# Side-chain recognition between a minibinder and a SUKH-4 immunity protein

The target was the SUKH-4 immunity protein from Micromonospora.

Target sequence: MPDVVRYSESDLRRIFGENVPPGAAELLGVELPREADVFFEAYPAERVGLLAEFPGRLAVGRAWHGVCEVHIDLSDGSLWSVVAADGGSAEVVFMNSDIKRFAIFLRRVHGMAVLAEMEEGPRYHERAEAVRRELAQVDEAATRAGAWWAGIIEEMVAMV

Starting minibinder sequence: HRKTAKEVIDDLKEKFEDFKALGITEKDVRFTFRAQKPGGKYVYFFKLKTGSLVVVTDEDENVLKWIL

The predicted pose of the binder on its target:
Amino acid sequence: MPDVVRYSESDLRRIFGENVPPGAAELLGVELPREADVFFEAYPAERVGLLAEFPGRLAVGRAWHGVCEVHIDLSDGSLWSVVAADGGSAEVVFMNSDIKRFAIFLRRVHGMAVLAEMEEGPRYHERAEAVRRELAQVDEAATRAGAWWAGIIEEMVAMV
Amino acid sequence: HRKTAKEVIDDLKEKFEDFKALGITEKDVRFTFRAQKPGGKYVYFFKLKTGSLVVVTDEDENVLKWIL
Repeated sequence: MPDVVRYSESDLRRIFGENVPPGAAELLGVELPREADVFFEAYPAERVGLLAEFPGRLAVGRAWHGVCEVHIDLSDGSLWSVVAADGGSAEVVFMNSDIKRFAIFLRRVHGMAVLAEMEEGPRYHERAEAVRRELAQVDEAATRAGAWWAGIIEEMVAMV
Repeated sequence: HRKTAKEVIDDLKEKFEDFKALGITEKDVRFTFRAQKPGGKYVYFFKLKTGSLVVVTDEDENVLKWIL
């Protein structure tokens, strides 16, 4: 069974007290992979907390060996990639509409990266195209140009 | 267009003495992904036998940093 991070009601009460925002309530019942290679590393649930620098955000992990941090927008539960820029502003990119859809994308894309080590040619490409179509059904907004996953999915499909 | 694994790794060796000292070559790479970030920068992922290499480039694919 893969190693996962789960969030309890006590974790949410530690962070938010009695007034859990709608976006954070979606964490209950979600299993994030602790690691999905370079695509994501989840913070331990006990390390997750509010961010002074990003009001209304909750950082749940990082991607690309820490090049970006993954935030939940507490107002609506959407996920965003955040890269701190020199000069104090941050680059913020939409990832997924909610945490459940993010977990599905992680599993499918990480699974294709593993398959790329073992499968060759038309078999791989057929599966990659099927995954691209599945992901568009799961979270179409996350597959649009400009979204965080869009370039990754394009590379997944184009892989030799 | 897209740089090959050899081109990116050679660029890293030319620019970063600490990377060059690792002795990594394109022959260590099992496969590669590239994603373009907002602002036009690229992130390269290289799956190696012993780990995963991330390389950040600018929009012209000049290497900026690496993480192993």

All structures and outcomes here were computed by prediction, and none was measured in an assay.

## Around target E155 and H65

The first mutant changed R to K at binder position 2, and predicted binding was unchanged. In the starting design, this loop arginine formed a salt bridge with E155 on a target helix. Lysine kept both the positive charge and the bridge, suggesting that either basic side chain could serve. The starting design remained the reference, meaning the best design so far, from which each mutant was made and against which it was judged.

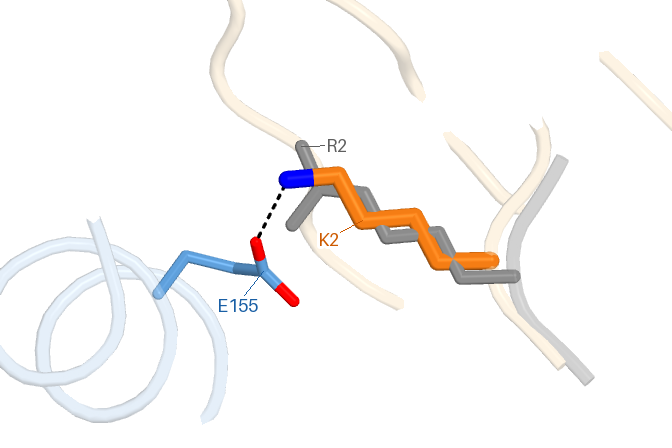
R to K at position 2 beside target E155, with the old side chain in gray, the new one in orange and the target residue in blue. Each close-up shows one of several predicted models, with close polar atoms joined by dashes; the discussion ignores those that don't recur across predictions.

Substituting R to E at position 34 reduced predicted binding. The arginine, on the binder's first strand, had lain against target E155 and paired with its charge, whereas the mutant could not be placed reliably on the target. The charge reversal probably replaced an attraction with repulsion between carboxylates.

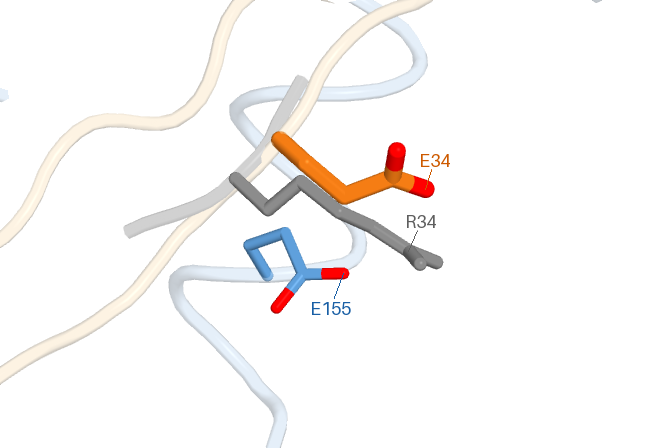
R to E at binder position 34, shown with target E155.

With I to L at position 67, on the fourth strand, predicted binding was weaker. Isoleucine had rested on H65 in a target loop, but the leucine mutant had no dependable binding geometry. The two side chains differ only in their branching, and the contacts did not explain the loss.

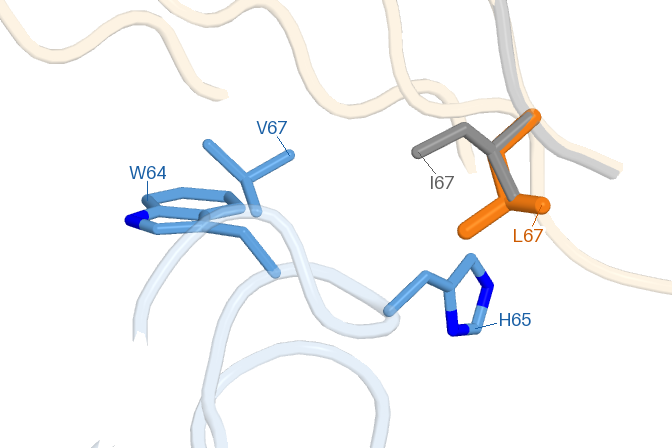
I to L at binder position 67, overlaid on the reference pose near target W64, H65 and V67.

The substitution R to Y at position 34 was predicted to impair binding. Tyrosine could not reproduce the arginine's salt bridge to target E155, and the arrangement of the complex became uncertain. Since neither an acidic nor an aromatic residue replaced R34 successfully, its positive charge, perhaps with its flexible reach, appeared to matter.

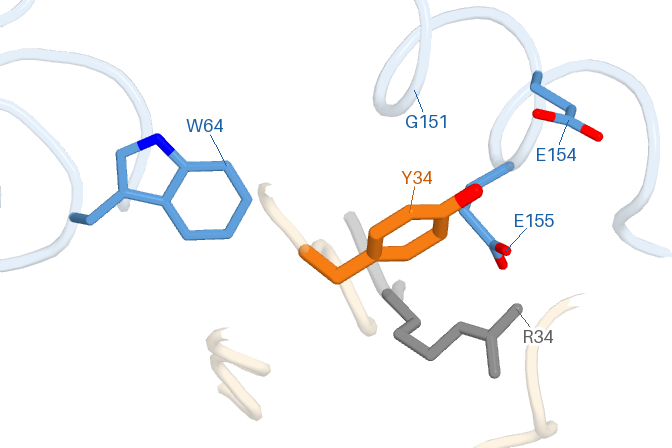
R to Y at binder position 34, with target W64, G151, E154 and E155.

## The face of the binder's sheet

Changing F to S at position 33 weakened predicted binding. From the first strand, phenylalanine had reached a hydrophobic patch made of target F39, I152, M156 and M159. No well-defined complex emerged with serine, whose small polar side chain would probably leave this nonpolar surface poorly covered.

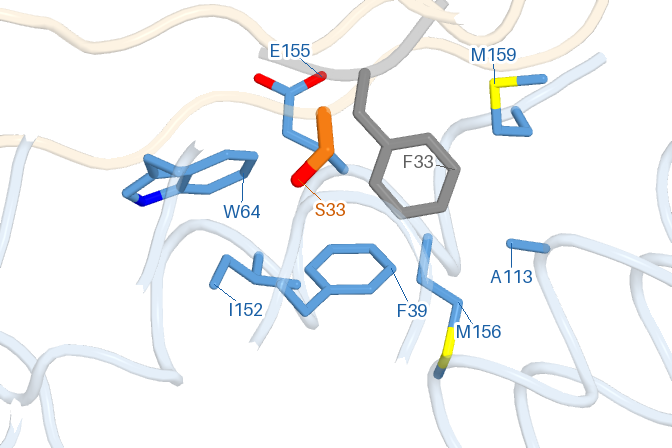
F to S at binder position 33, among target F39, W64, A113, I152, E155, M156 and M159.

F to N at position 45, on the second strand, left predicted binding about the same. The ring had touched target D37, V38 and W64, while asparagine reached only V38. Elsewhere, binder A35 gained packing against target W64 and binder S52 against target H65, but binder R2 lost its salt bridge and binder F31 parted from target A113 and M159. These shifts may have offset one another. The reference kept F45.

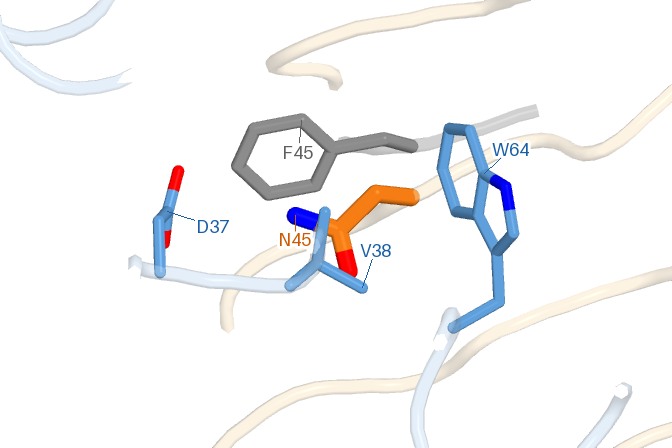
F to N at binder position 45, with target D37, V38 and W64.

Predicted binding was reduced by S to E at position 52. This third-strand serine had made a hydrogen bond to target D37 and a backbone hydrogen bond to target H65. The mutant's placement was unreliable, but a longer, negatively charged side chain would plausibly repel the aspartate and disturb the close approach of the backbone.

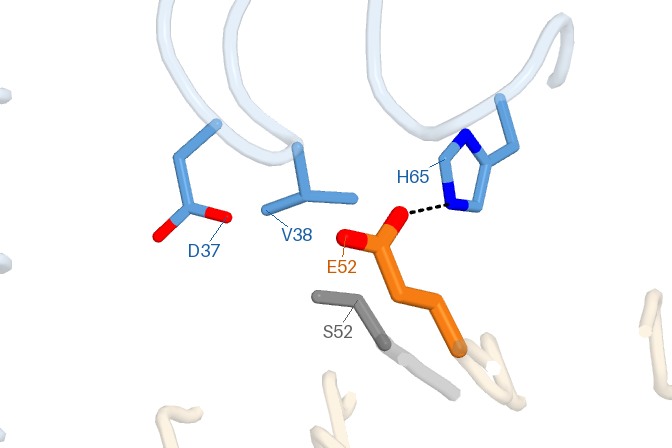
S to E at binder position 52, near target D37, V38 and H65.

The mutant with T to V at position 32 had weaker predicted binding. Threonine, on the first strand, had only grazed target M159, and with valine the binder found no convincing position on the target. The substitution exchanged a hydroxyl for a methyl group at similar size, but so marginal a contact offered no clear explanation.

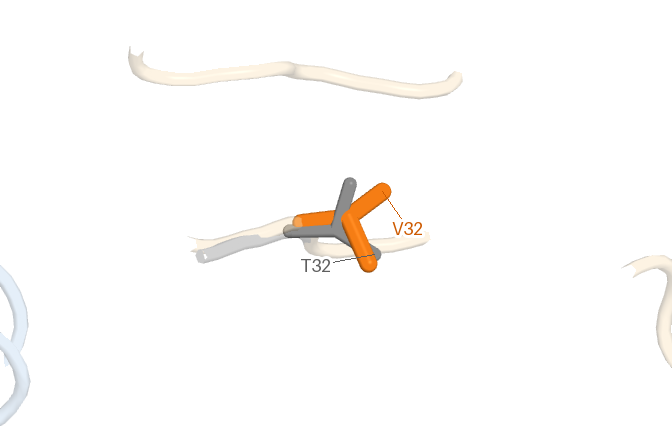
T to V at binder position 32, overlaid on the reference pose, with no target residue near enough to draw.

F to L at position 33 greatly improved predicted binding. Where phenylalanine had contacted target F39, I152, M156 and M159, leucine lay against E155 and M159. In addition, binder F45 now reached target F39, and binder K47 rested against target E117. Taken with the serine result, this suggested that the site needed a hydrophobic side chain, and that one smaller than phenylalanine let the surrounding sheet settle more favorably. This mutant became the reference.

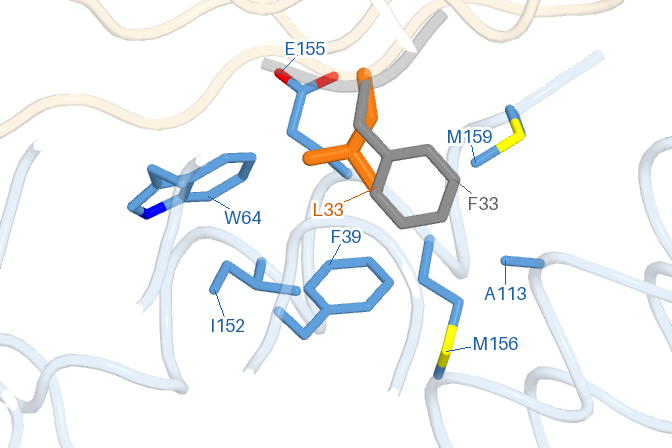
F to L at binder position 33, among target F39, W64, A113, I152, E155, M156 and M159.

## The binder's helix and the strands facing the target's loops

Predicted binding was stronger after V to I at position 8. This position lay in the binder's helix, and neither residue made a persistent contact with the target, so the interface did not account for the gain. The extra methylene may have improved packing within the binder. I8 was carried forward alongside L33.

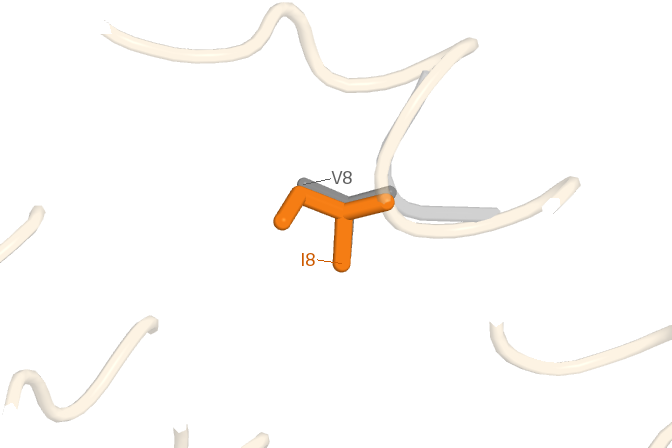
V to I at binder position 8, with no target residue close enough to show.

The substitution F to H at position 45 sharply reduced predicted binding. Phenylalanine in this reference spanned target D37, V38, F39 and W64, whereas histidine retained only V38 and W64. A polar ring may have suited this largely nonpolar surface poorly. Polarity alone was an incomplete explanation, however, because asparagine had been tolerated in the starting design, where binder F45 had not yet engaged target F39.

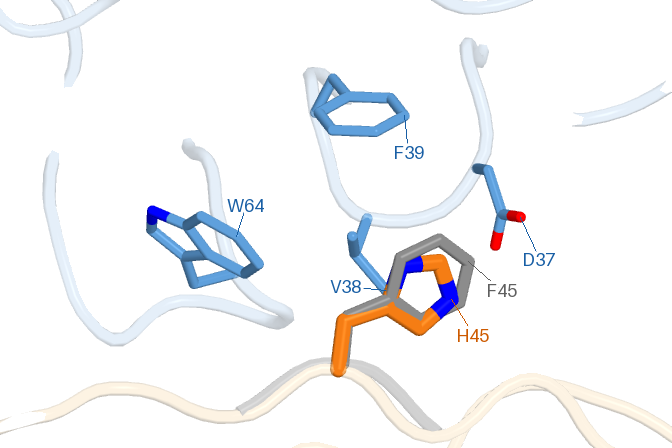
F to H at binder position 45, with target D37, V38, F39 and W64.

With K to L at position 37, on the first strand, predicted binding became much stronger. Both side chains leaned on target V67, so the gain involved no new partner. Leucine probably offered the valine a better hydrophobic match, without the cost of holding a charged group near a nonpolar surface. The new reference carried I8, L33 and L37.

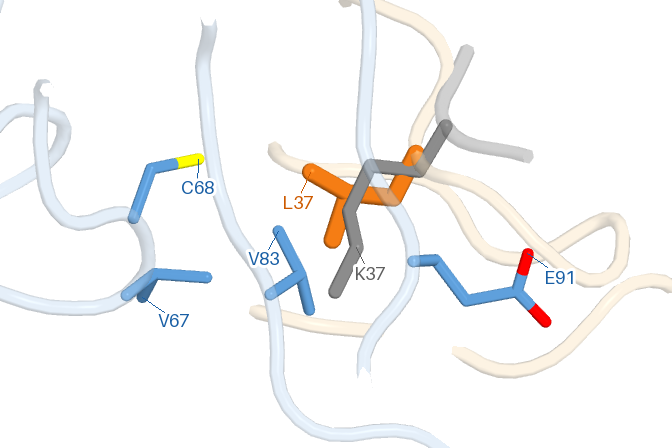
K to L at binder position 37, near target V67, C68, V83 and E91.

V to Y at position 43 was predicted to impair binding. The second-strand valine had contacted target W64, and tyrosine extended to target V67 as well. Binder L37 shifted from target V67 to W148, and binder A35 gained target I152, while binder L33 and P38 lost the contacts they had by then with target F39 and E91, respectively. The bulky ring seemed to gain its reach by displacing well-placed neighbors.

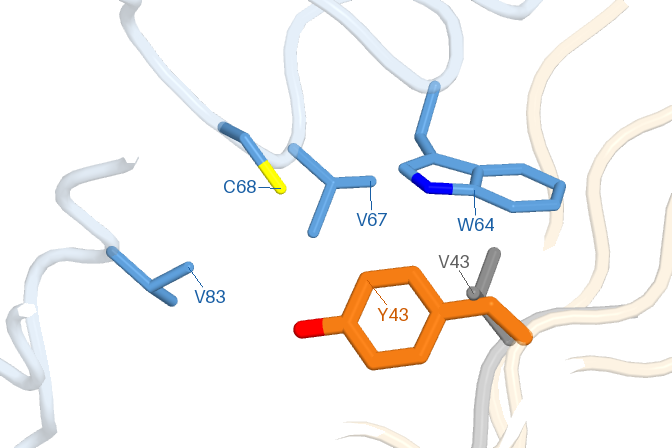
V to Y at binder position 43, with target W64, V67, C68 and V83.

Changing F to V at position 45 gave weaker predicted binding. Valine held on to target V38 and W64 but gave up D37 and F39, while binder L33 picked up a contact with target W64. The short, branched side chain probably filled too little of the space that the ring had occupied in this reference.

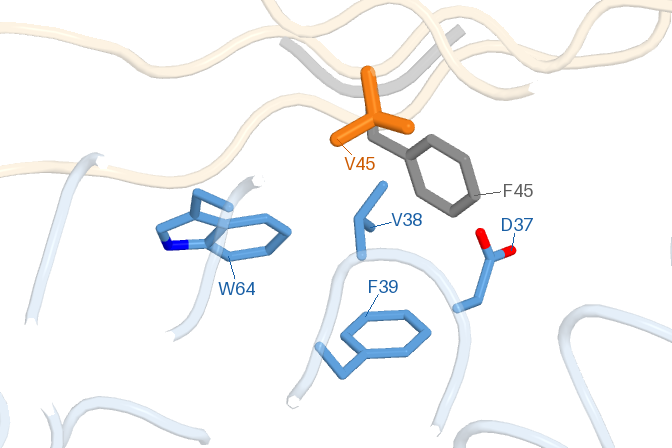
V in place of F at binder position 45, with target D37, V38, F39 and W64.

## Around target H65 and D37

I to V at position 67 made no appreciable difference to predicted binding, and the reference was retained. Valine sat against target H65 as isoleucine had, suggesting that this contact did not need the additional carbon.

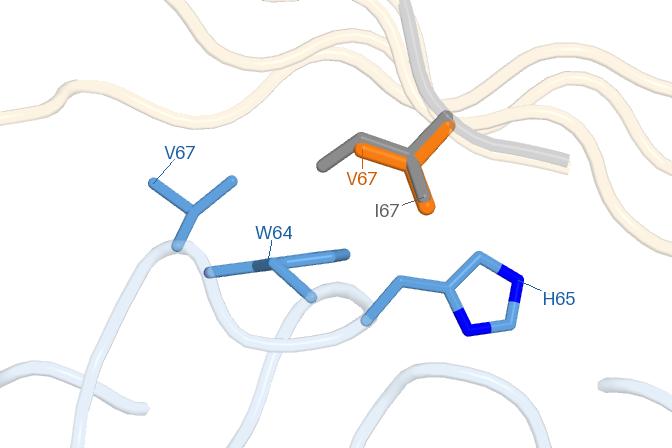
I to V at binder position 67, near target W64, H65 and V67.

Predicted binding was essentially unchanged by F to L at position 45. Like valine, leucine kept target V38 and W64, lost D37 and F39, and was accompanied by contact between binder L33 and target W64. The contacts therefore did not distinguish the two outcomes. Leucine may have preserved enough nonpolar bulk, where valine was too small and histidine too polar, although the earlier asparagine mutant suggested that this demand depended on the surrounding sequence. F45 stayed in the reference.

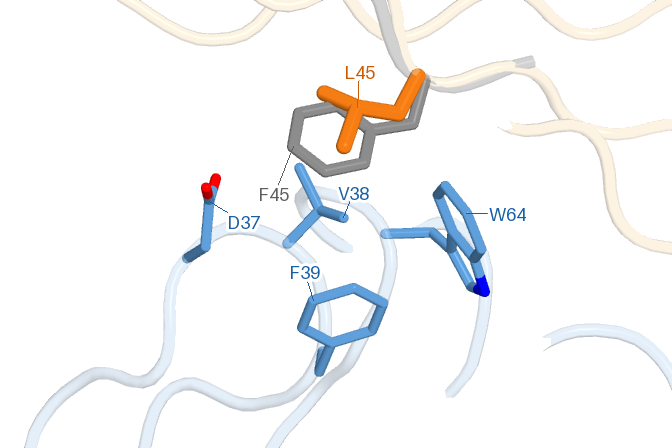
F to L at binder position 45, with target D37, V38, F39 and W64.

The mutant carrying I to Q at position 67 roughly matched the reference in predicted binding and was not adopted. Glutamine maintained the packing against target H65, though binder L33 lost touch with target F39. The position thus accepted a polar residue as well as a smaller one. Leucine had been tested in the starting design, which may have been more easily disturbed.

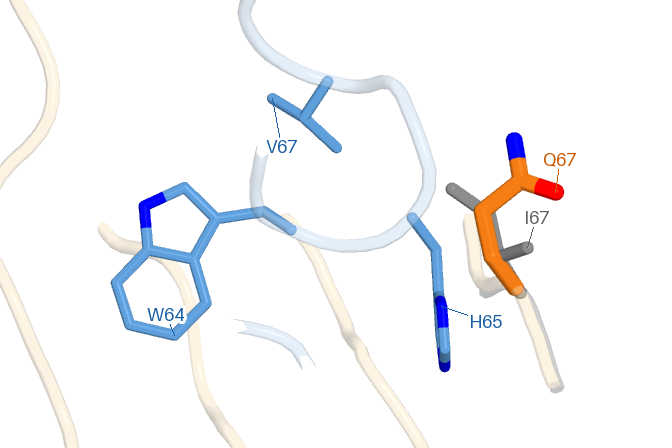
I to Q at binder position 67, near target W64, H65 and V67.

L to Y at position 68, the binder's C terminus, left predicted binding unchanged. Both side chains merely brushed target H65, so the aromatic ring apparently found little additional surface to use. The reference kept leucine.

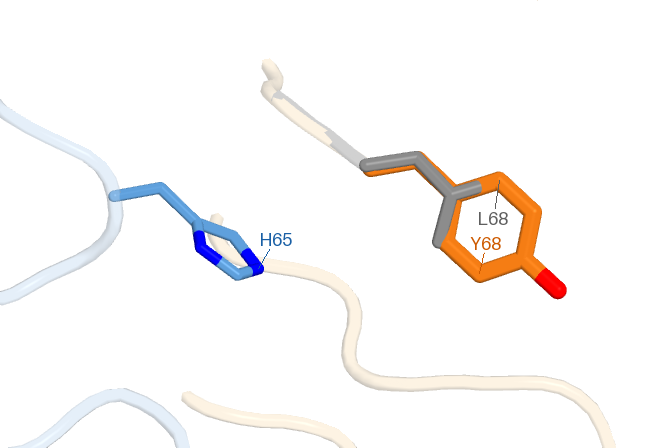
L to Y at binder position 68, beside target H65.

After K to V at position 47, predicted binding was far weaker. From the second strand, lysine had formed a salt bridge with target D37 and lain against target E117. Valine scarcely reached either, and binder F31 also lost its contact with E117. Both length and positive charge probably suited this site between acidic residues, although the substitution removed them together and could not separate their roles.

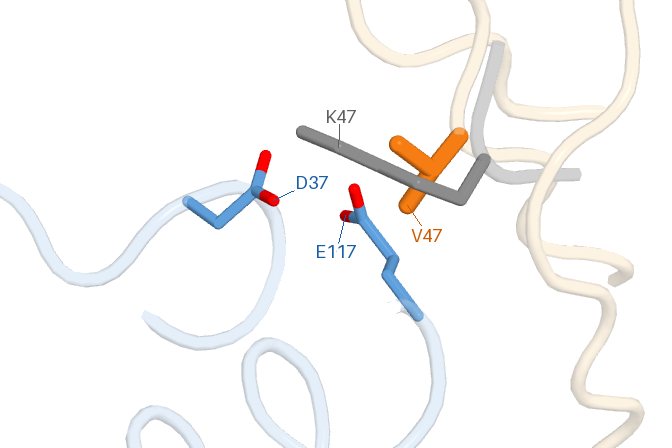
K to V at binder position 47, with target D37 and E117.

## The interface as a whole

The best design combined V to I at position 8, F to L at position 33 and K to L at position 37. Its predicted binding was far stronger than that of the starting design, and its interface was modelled with confidence.

Final minibinder sequence: HRKTAKEIIDDLKEKFEDFKALGITEKDVRFTLRAQLPGGKYVYFFKLKTGSLVVVTDEDENVLKWIL

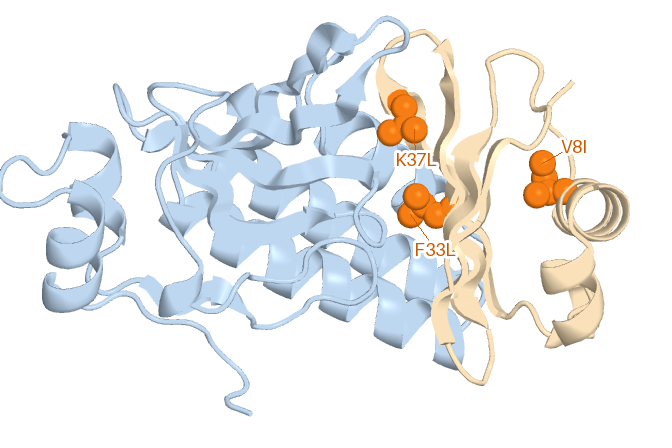
The whole final complex, with the target in pale blue, the binder in pale orange and the side chains that differ from the start as orange spheres.

The predictions favored a binder sheet with hydrophobic side chains of well-matched size. Leucine was preferred at position 33, where it finally contacted target F39, E155, M156 and M159, and at position 37, against target V67. Beside target W64, position 45 did best with phenylalanine or leucine, and position 43 with valine rather than tyrosine. Binder F31, A35, P38, V54 and V56 extended this surface, but their preferences were not tested. Away from the interface, isoleucine was favored at position 8.

Around the nonpolar center, the predictions favored basic or hydrogen-bonding partners for the target's acidic residues. Binder K47 and S52 engaged target D37, and position 2 offered a positive charge to target E155. Arginine was preferred at position 34 in the starting design, although its final contact with E155 was a backbone hydrogen bond. Positions 67 and 68 were comparatively permissive in the final background.

The substitutions to avoid, by these predictions, were acidic residues at binder positions 34 and 52, tyrosine at 34 or 43, serine at 33, a short uncharged residue at 47, and histidine or valine at 45. Valine at 32 and leucine at 67 were also disfavored in the starting design, for reasons that remained unclear.